# Nanobody mutations at the interface with ScmD

The target is the SynChlorMet cassette protein ScmD: MIKSEDKPVRNEMLVLREEFDDWAILFDPDTGEGFGLNPVSVFVWKHLDGQNTMTEITKKVLAHFDETPENAHDEINEFVENLLKKGYAGYET

The starting nanobody, numbered sequentially along its chain, is: QVQLQESGGGLVQPGGSLRLSCAASGSLSRFQLLGWYRQAPGKQRELVAAILSDGRTYYADSVKGRFTISRDNAKNTVYLQMNSLKPEDTAVYYCTAVDKATLYLYWGQGTQVTVSS

Predicted complex (target, then binder):
């Protein structure tokens, strides 16, 4: 369970491939497993640098994108939790 | 668990046509993206075509004007109509789907398309 004060860091061994303006894949080059990412998910991924709390990431998403759903905070947390479960992200501490 | 099953591949002469089908084990409405990738021997898997949940479509430059992606929500099936096939289209074609909730990327088992005289 991720907390608002947590500062996740992306696993830099994973590959982000931006296929189109609206679409990217994030995958493990050894296994081929991964995620499909939209522009919000790509933005979140790029901010998993160990320097941003989950609260700060959500705030940056809301400031960067003009229209976001009311449940954006929950969707961002769920995405990052799925990354943590797969080992695509972790914590510095 | 999402299951994707491709069909419709085969051997075809240059200039011919094939239609690939991808049957999903559940409703297509759960996916934000449905698409087709292909992988030729010794090459990386590449995106061929995609259709988003809002109906927008995307195509690789190498297939624009020749390939058409579509879906039939009642049959939980995604299609790739391939016209004017060329030998360079020879590859294993994989159906893919991205879950709206988890963003997890699902792959089918692949279907071989071979374009040869």
């Amino acid at each position: 369970m991720i907390k608002s004060e947590d500062k996740p860091v992306r696993n830099e061994m994973l590959v982000l491939r931006e296929e189109f303006d609206d679409w990217a894949i994030l995958f493990d080059p050894d296994t081929g497993e991964g995620f499909g990412l939209n522009p919000v998910s790509v933005f979140v991924w790029k901010h998993l640098d160990g320097q941003n709390t989950m609260t700060e990431i959500t705030k940056k998403v809301l400031a960067h994108f003009d229209e976001t759903p009311e449940n954006a905070h929950d969707e961002i947390n769920e995405f990052v939790e799925n990354l943590l479960k797969k080992g695509y992200a972790g914590y510095e501490t | 668990q999402v299951q994707l099953q491709e069909s419709g591949g085969g051997l075809v002469q240059p200039g011919g046509s094939l239609r690939l089908s991808c049957a999903a084990s559940g409703s297509l409405s759960r996916f934000q993206l449905l698409g087709w990738y292909r992988q030729a021997p010794g090459k990386q898997r590449e995106l061929v075509a995609a259709i988003l949940s809002d109906g927008r479509t995307y195509y690789a430059d190498s297939v624009k004007g020749r390939f058409t992606i579509s879906r039939d929500n009642a049959k939980n099936t995604v299609y790739l109509q391939m016209n004017s096939l060329k030998p360079e289209d020879t590859a294993v074609y994989y159906c893919t789907a991205v879950d709206k909730a988890t963003l997890y990327l699902y792959w089918g088992q692949g279907t071989q398309v071979t374009v040869s005289s």

All structures and binding outcomes below are computed predictions rather than experimental measurements.

## CDR1 and CDR2 near target Trp23 and Asp22

Round 1 tests Q32K in CDR1, where the binder's Gln32 rests against target Trp23. The variant ranks lower than the starting design, which remains the current lead. The model cannot place it reliably, so any cost of exchanging a neutral amide for a positive charge cannot be traced to particular contacts.

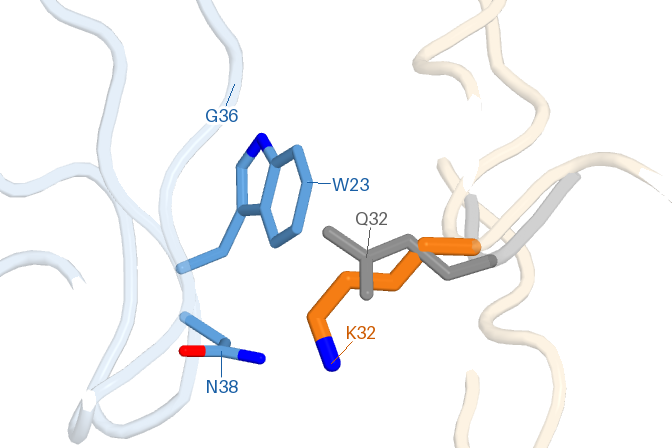
Q32K laid onto the earlier pose near target Trp23, Gly36 and Asn38, with the old side chain gray, the new one orange and target residues blue. Throughout, dashed lines are the polar contacts of just the one model drawn; the text goes by what most predictions agree on, which may be fewer bonds.

In round 2, R56Q replaces a CDR2 arginine that forms a salt bridge with target Asp22. The ranking is essentially unchanged, and the current lead is kept. Gln56 only grazes Asp22, suggesting that the bridge contributes little to predicted binding.

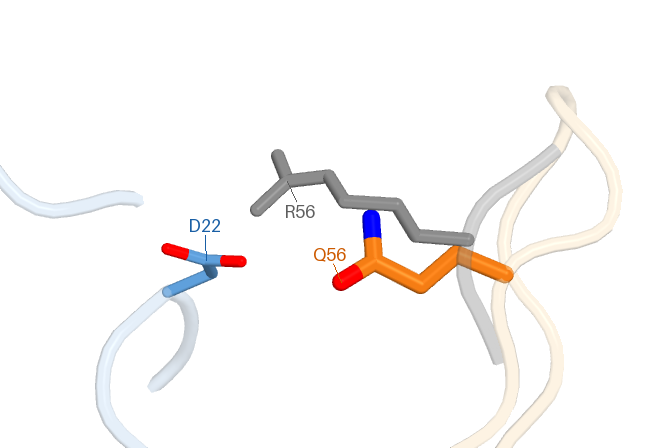
R56Q beside target Asp22.

## CDR3 and CDR2 along the target strands

Round 3 introduces V98I in CDR3, where Val98 lies against target Trp23 and Gly36. This design ranks lower than the current lead. Ile98 keeps the Gly36 contact but loses Trp23. Binder Leu33 also leaves Trp23 and binder Leu103 leaves target Phe79, although binder Trp107 reaches target Gly32. The extra methylene may disturb a close fit.

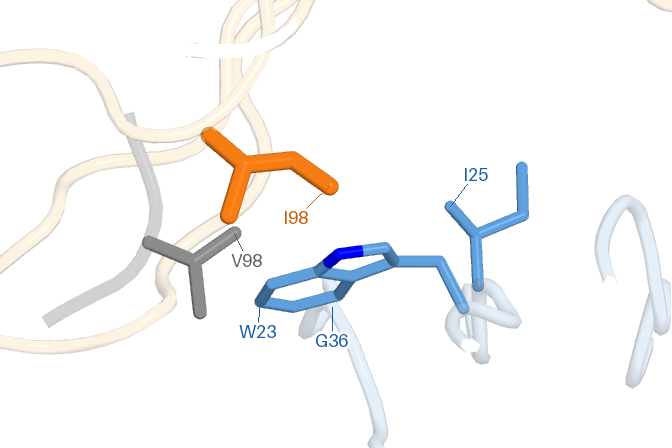
V98I with target Trp23, Ile25 and Gly36.

Round 4 makes L105N. Binder Leu105 nestles against target Ile25 and Phe35, while its backbone hydrogen-bonds to that of target Gly34. The mutation ranks far lower, and no dependable binding arrangement emerges. A polar amide is probably a poor substitute for leucine on this hydrophobic patch.

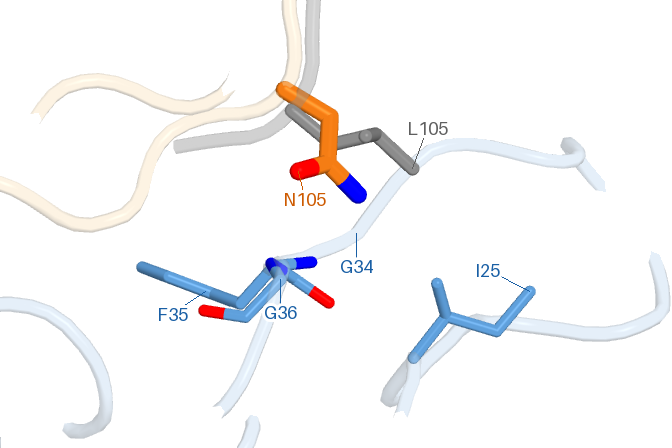
L105N laid onto the earlier pose, with target Ile25, Gly34, Phe35 and Gly36.

The round 5 mutation, Y58L, removes a CDR2 ring that lies against target Phe20. The result ranks below the current lead. Leu58 still meets Phe20, but contacts change elsewhere: binder Leu105 gains target Phe27, binder Trp107 gains target Ile25 and Gly32, and binder Leu103 loses target Phe79. An aromatic ring may suit Phe20 better, though these distant changes blur the explanation.

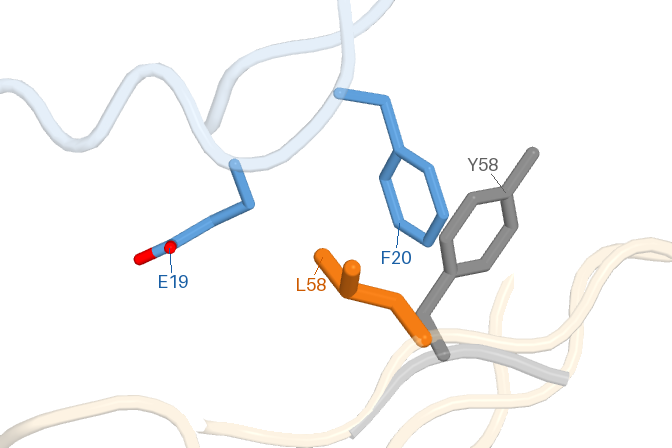
Y58L near target Glu19 and Phe20, with the old binder laid onto the new pose.

Round 6 returns to Leu105 and its contacts with target Ile25, Gly34 and Phe35, this time with L105F. The variant ranks lower, and its placement on the target is uncertain. Since both asparagine and phenylalanine fall short, the site seems to require leucine's size and shape as well as its hydrophobicity.

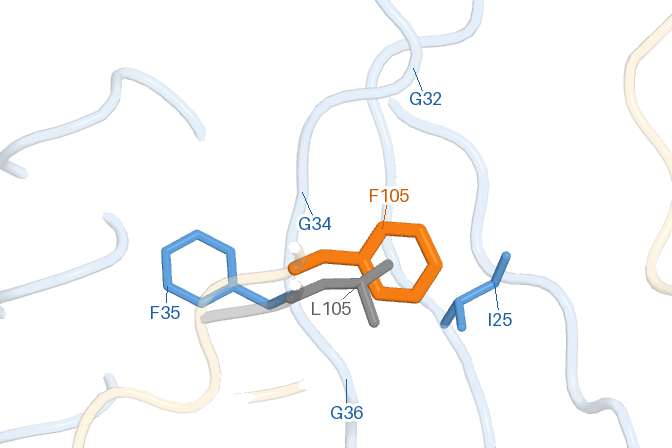
L105F among target Ile25, Gly32, Gly34, Phe35 and Gly36.

## CDR1 and the surface around target Trp23

Round 7 tests L33R, at a CDR1 leucine that leans on target Trp23. The design ranks far higher and becomes the current lead. Arg33 retains Trp23, adds contact with target Phe20 and forms a salt bridge with target Glu19. Neighboring binder Gln32 gains a hydrogen bond to target Asn38. Arginine plausibly suits this mixed surface because its long side chain can lie along aromatic rings while delivering a positive charge to the carboxylate.

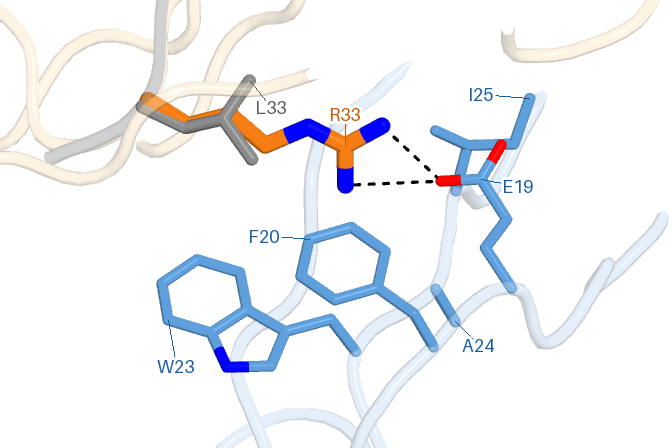
L33R with target Glu19, Phe20, Trp23, Ala24 and Ile25.

In round 8, R33Y puts an aromatic ring in place of the arginine that engages target Glu19, Phe20 and Trp23. It ranks far lower than the current lead. Tyr33 holds only Trp23, and binder Gln32 and Leu52 lose target Asn38 and Phe20, respectively. Binder Tyr37 gains target Ile25, and binder Arg56 and Tyr58 gain polar contacts with target Asp22, but these apparently cannot replace what the arginine provides.

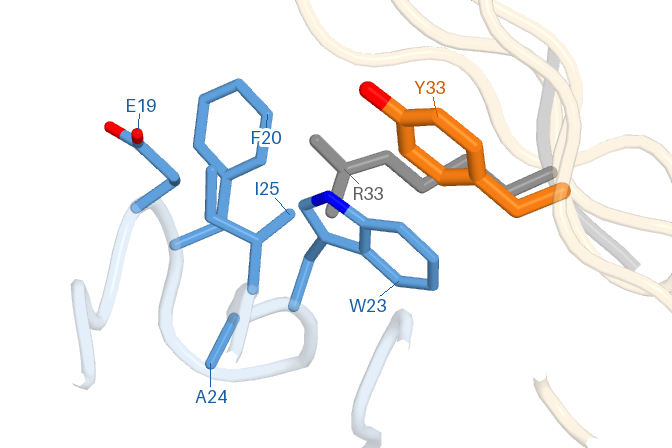
R33Y with target Glu19, Phe20, Trp23, Ala24 and Ile25.

Round 9 applies Q32R to the glutamine that now touches target Trp23 and hydrogen-bonds to target Asn38. The outcome is a far lower ranking. Arg32 keeps Trp23 and forms a salt bridge with target Asp21, but the Asn38 bond disappears and the pose shifts. Despite new contacts elsewhere, binder Arg33 loses target Phe20 and Trp23, and binder Leu47 loses Phe20. Together with Q32K, this suggests that a long cationic side chain fits poorly here, even when it finds an acidic partner.

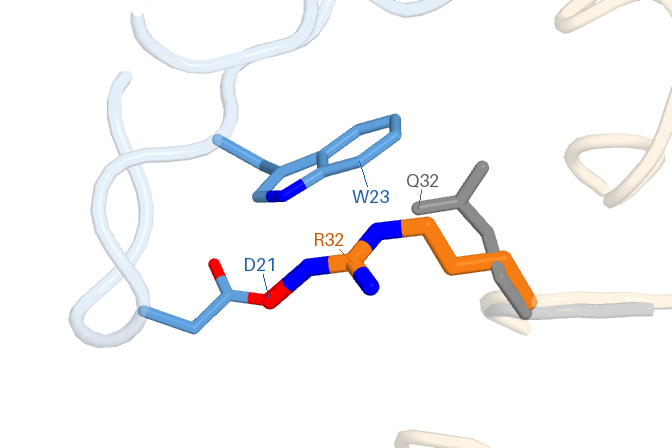
Q32R near target Asp21 and Trp23, with the old binder laid onto the new pose.

Round 10 makes R33V, exchanging the arginine on target Glu19, Phe20 and Trp23 for a short, branched side chain. The variant ranks far lower, with no well-defined docking geometry. Valine presumably lacks both the reach and the charge that this surface favors.

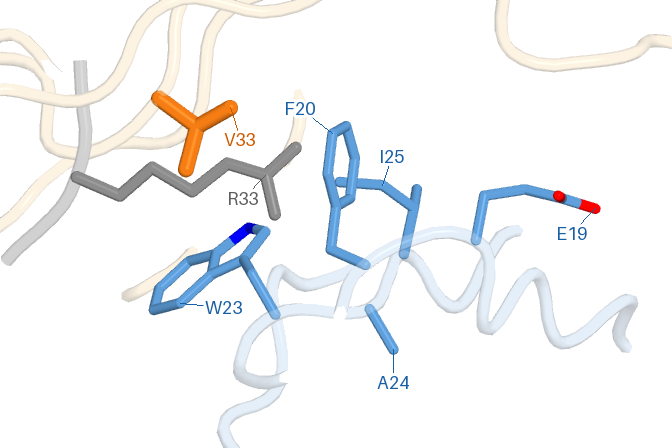
R33V with target Glu19, Phe20, Trp23, Ala24 and Ile25.

## CDR3 between the target strand and helix

Round 11 tests A101N, where binder Ala101 only brushes Glu78 and Asn82 on a target helix. The variant ranks about level with the current lead, which is retained. Asn101 makes the same faint contacts, consistent with a side chain at the rim of the interface.

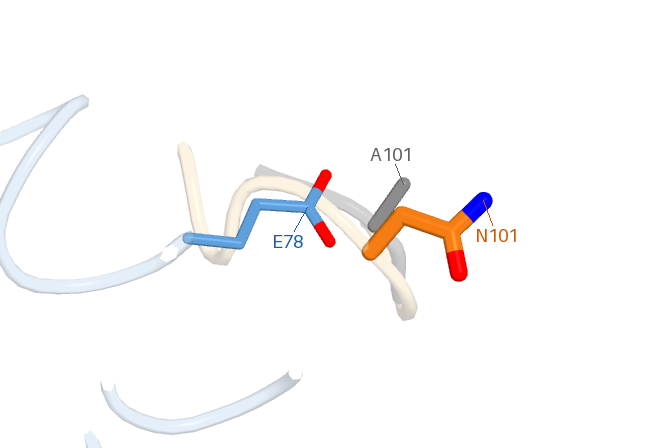
A101N near target Glu78.

In round 12, L103N replaces a leucine that contacts target Phe79 and shares a backbone hydrogen bond with target Gly36. This design ranks higher and is carried forward as the current lead, combining L33R + L103N. Asn103 preserves both interactions, adds contact with target Phe35 and hydrogen-bonds to target Asn82. The backbones of binder Ala101 and Thr102 also bond to Asn82. The amide likely helps fasten the loop to the helix while still fitting against the aromatic rings.

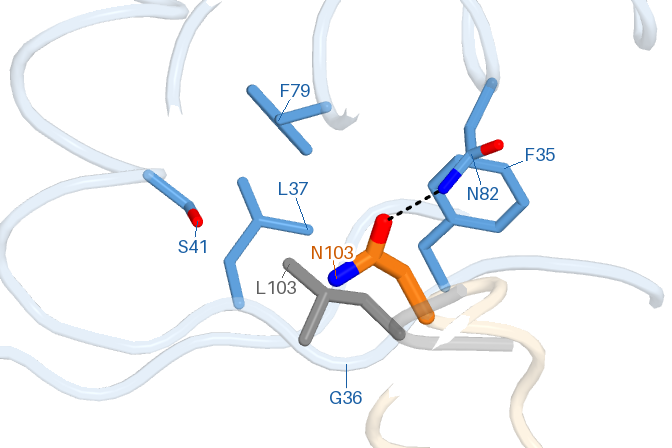
L103N among target Phe35, Gly36, Leu37, Ser41, Phe79 and Asn82.

Round 13 introduces Y104P at a binder tyrosine that, in the current lead, only skims target Glu33, Gly34, Phe35 and Lys86. The ranking falls far lower. Pro104 also makes little contact, and binder Ala101 and Asn103 lose their hydrogen bonds to target Asn82, though Asn103 gains one to the backbone of target Gly36. Proline's constrained backbone may distort a segment whose neighboring residues both pair with the target strand.

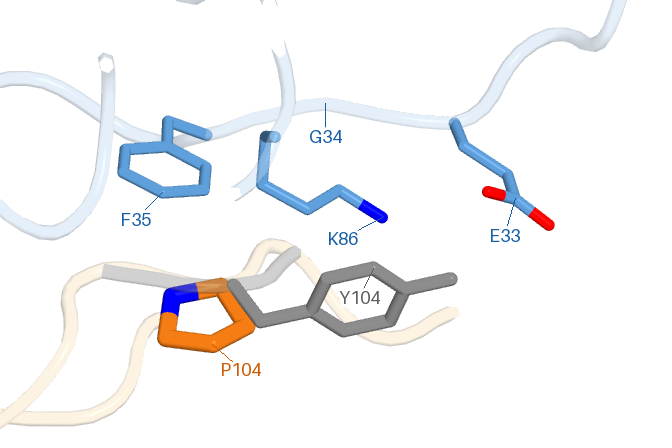
Y104P beside target Glu33, Gly34, Phe35 and Lys86.

Round 14 tests N103T, altering the asparagine that contacts target Phe35 and Phe79 and bonds to Gly36 and Asn82. Threonine ranks lower. It retains only the Gly36 backbone bond, and binder Ala101 and Thr102 also release Asn82. Binder Tyr104 gains target Glu33 and Phe35, while binder Leu105 trades Phe35 contact for Gly34. Polarity alone seems insufficient, with the length and geometry of the amide probably needed to engage Asn82.

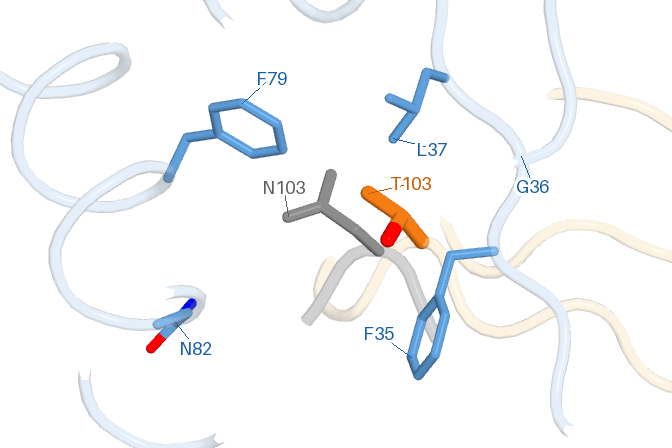
N103T with target Phe35, Gly36, Leu37, Phe79 and Asn82.

## CDR1 and CDR2 around target residues 19 to 23

In round 15, R33S substitutes a small polar residue for the arginine spanning target Glu19, Phe20 and Trp23. It ranks far below the current lead, and the model does not settle on a trustworthy complex. Like leucine, tyrosine and valine, serine offers no positive charge, supporting the inference that reach and charge together matter here.

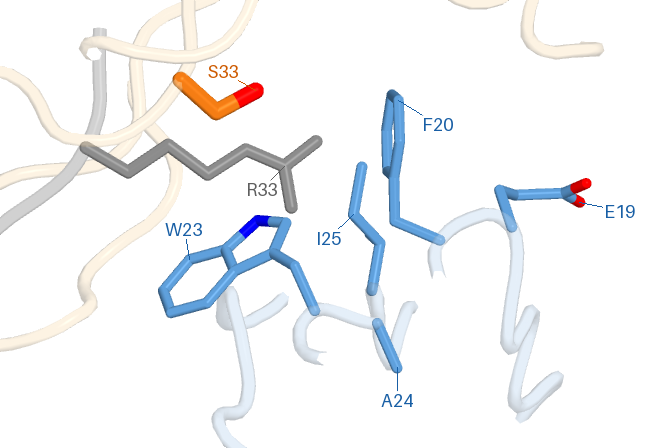
R33S with target Glu19, Phe20, Trp23, Ala24 and Ile25.

Round 16 makes R56D at a binder arginine that has no persistent target contact in the current lead. The mutation ranks lower. Asp56 likewise has no stable partner. In CDR3, Thr102 and Asn103 lose their bonds to target Asn82, while Asn103 gains a bond to the target's Gly36 backbone and Tyr104 gains target Phe35. Repulsion from target Asp21 and Asp22 would be consistent with the earlier tolerance of neutral glutamine, but local contacts do not explain the result.

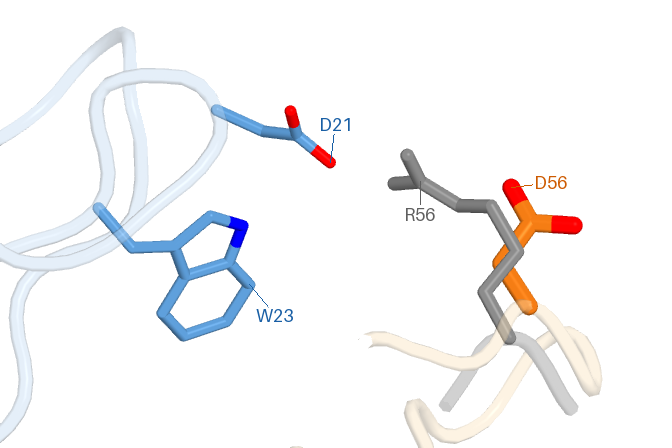
R56D near target Asp21 and Trp23.

## The resulting design and what ScmD favors

The best design is L33R + L103N, which ranks far higher than the starting nanobody and has a confidently predicted interface.

Its sequence is: QVQLQESGGGLVQPGGSLRLSCAASGSLSRFQRLGWYRQAPGKQRELVAAILSDGRTYYADSVKGRFTISRDNAKNTVYLQMNSLKPEDTAVYYCTAVDKATNYLYWGQGTQVTVSS

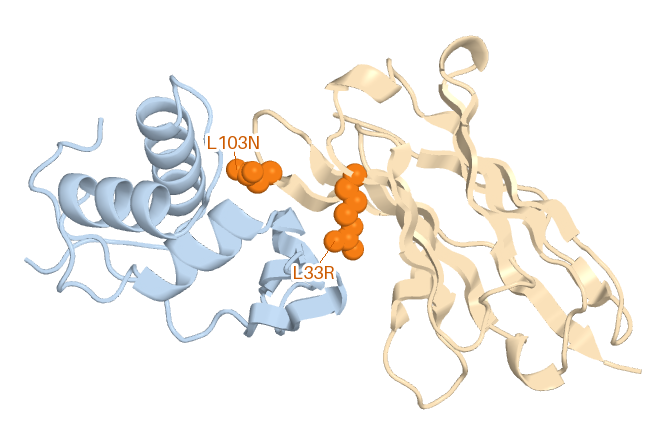
The whole final complex, with the target pale blue, the binder pale orange and the side chains changed by L33R + L103N as orange spheres.

The predictions favor a binder that covers the target's aromatic residues while satisfying the polar groups beside them. The clearest preference is for arginine at binder position 33, pairing with target Glu19 and lying against Phe20 and Trp23. Binder Gln32 and Tyr58 flank this patch and are best kept. Binder Leu47, Ala50 and Leu52 also cover Phe20, and framework Tyr37 and Arg45 hydrogen-bond to target Glu19 and Arg17, respectively, although these positions are untested.

In CDR3, the predictions favor backbone pairing of binder positions 103 and 105 with target Gly36 and Gly34. Position 103 prefers asparagine, which reaches target Asn82 while touching Phe35 and Phe79. Position 105 prefers leucine against target Ile25 and Phe35, and position 98 prefers the compact valine to isoleucine beside target Gly36. Glutamine at 56 and asparagine at 101 are tolerated without benefit.

The models argue against lysine or arginine at binder position 32, uncharged replacements at 33, aspartate at 56, proline at 104, and polar or bulkier residues at 105. A salt bridge alone is no guarantee of better predicted binding: the one from Arg33 appears to help because it comes with a close fit to the surrounding aromatic surface.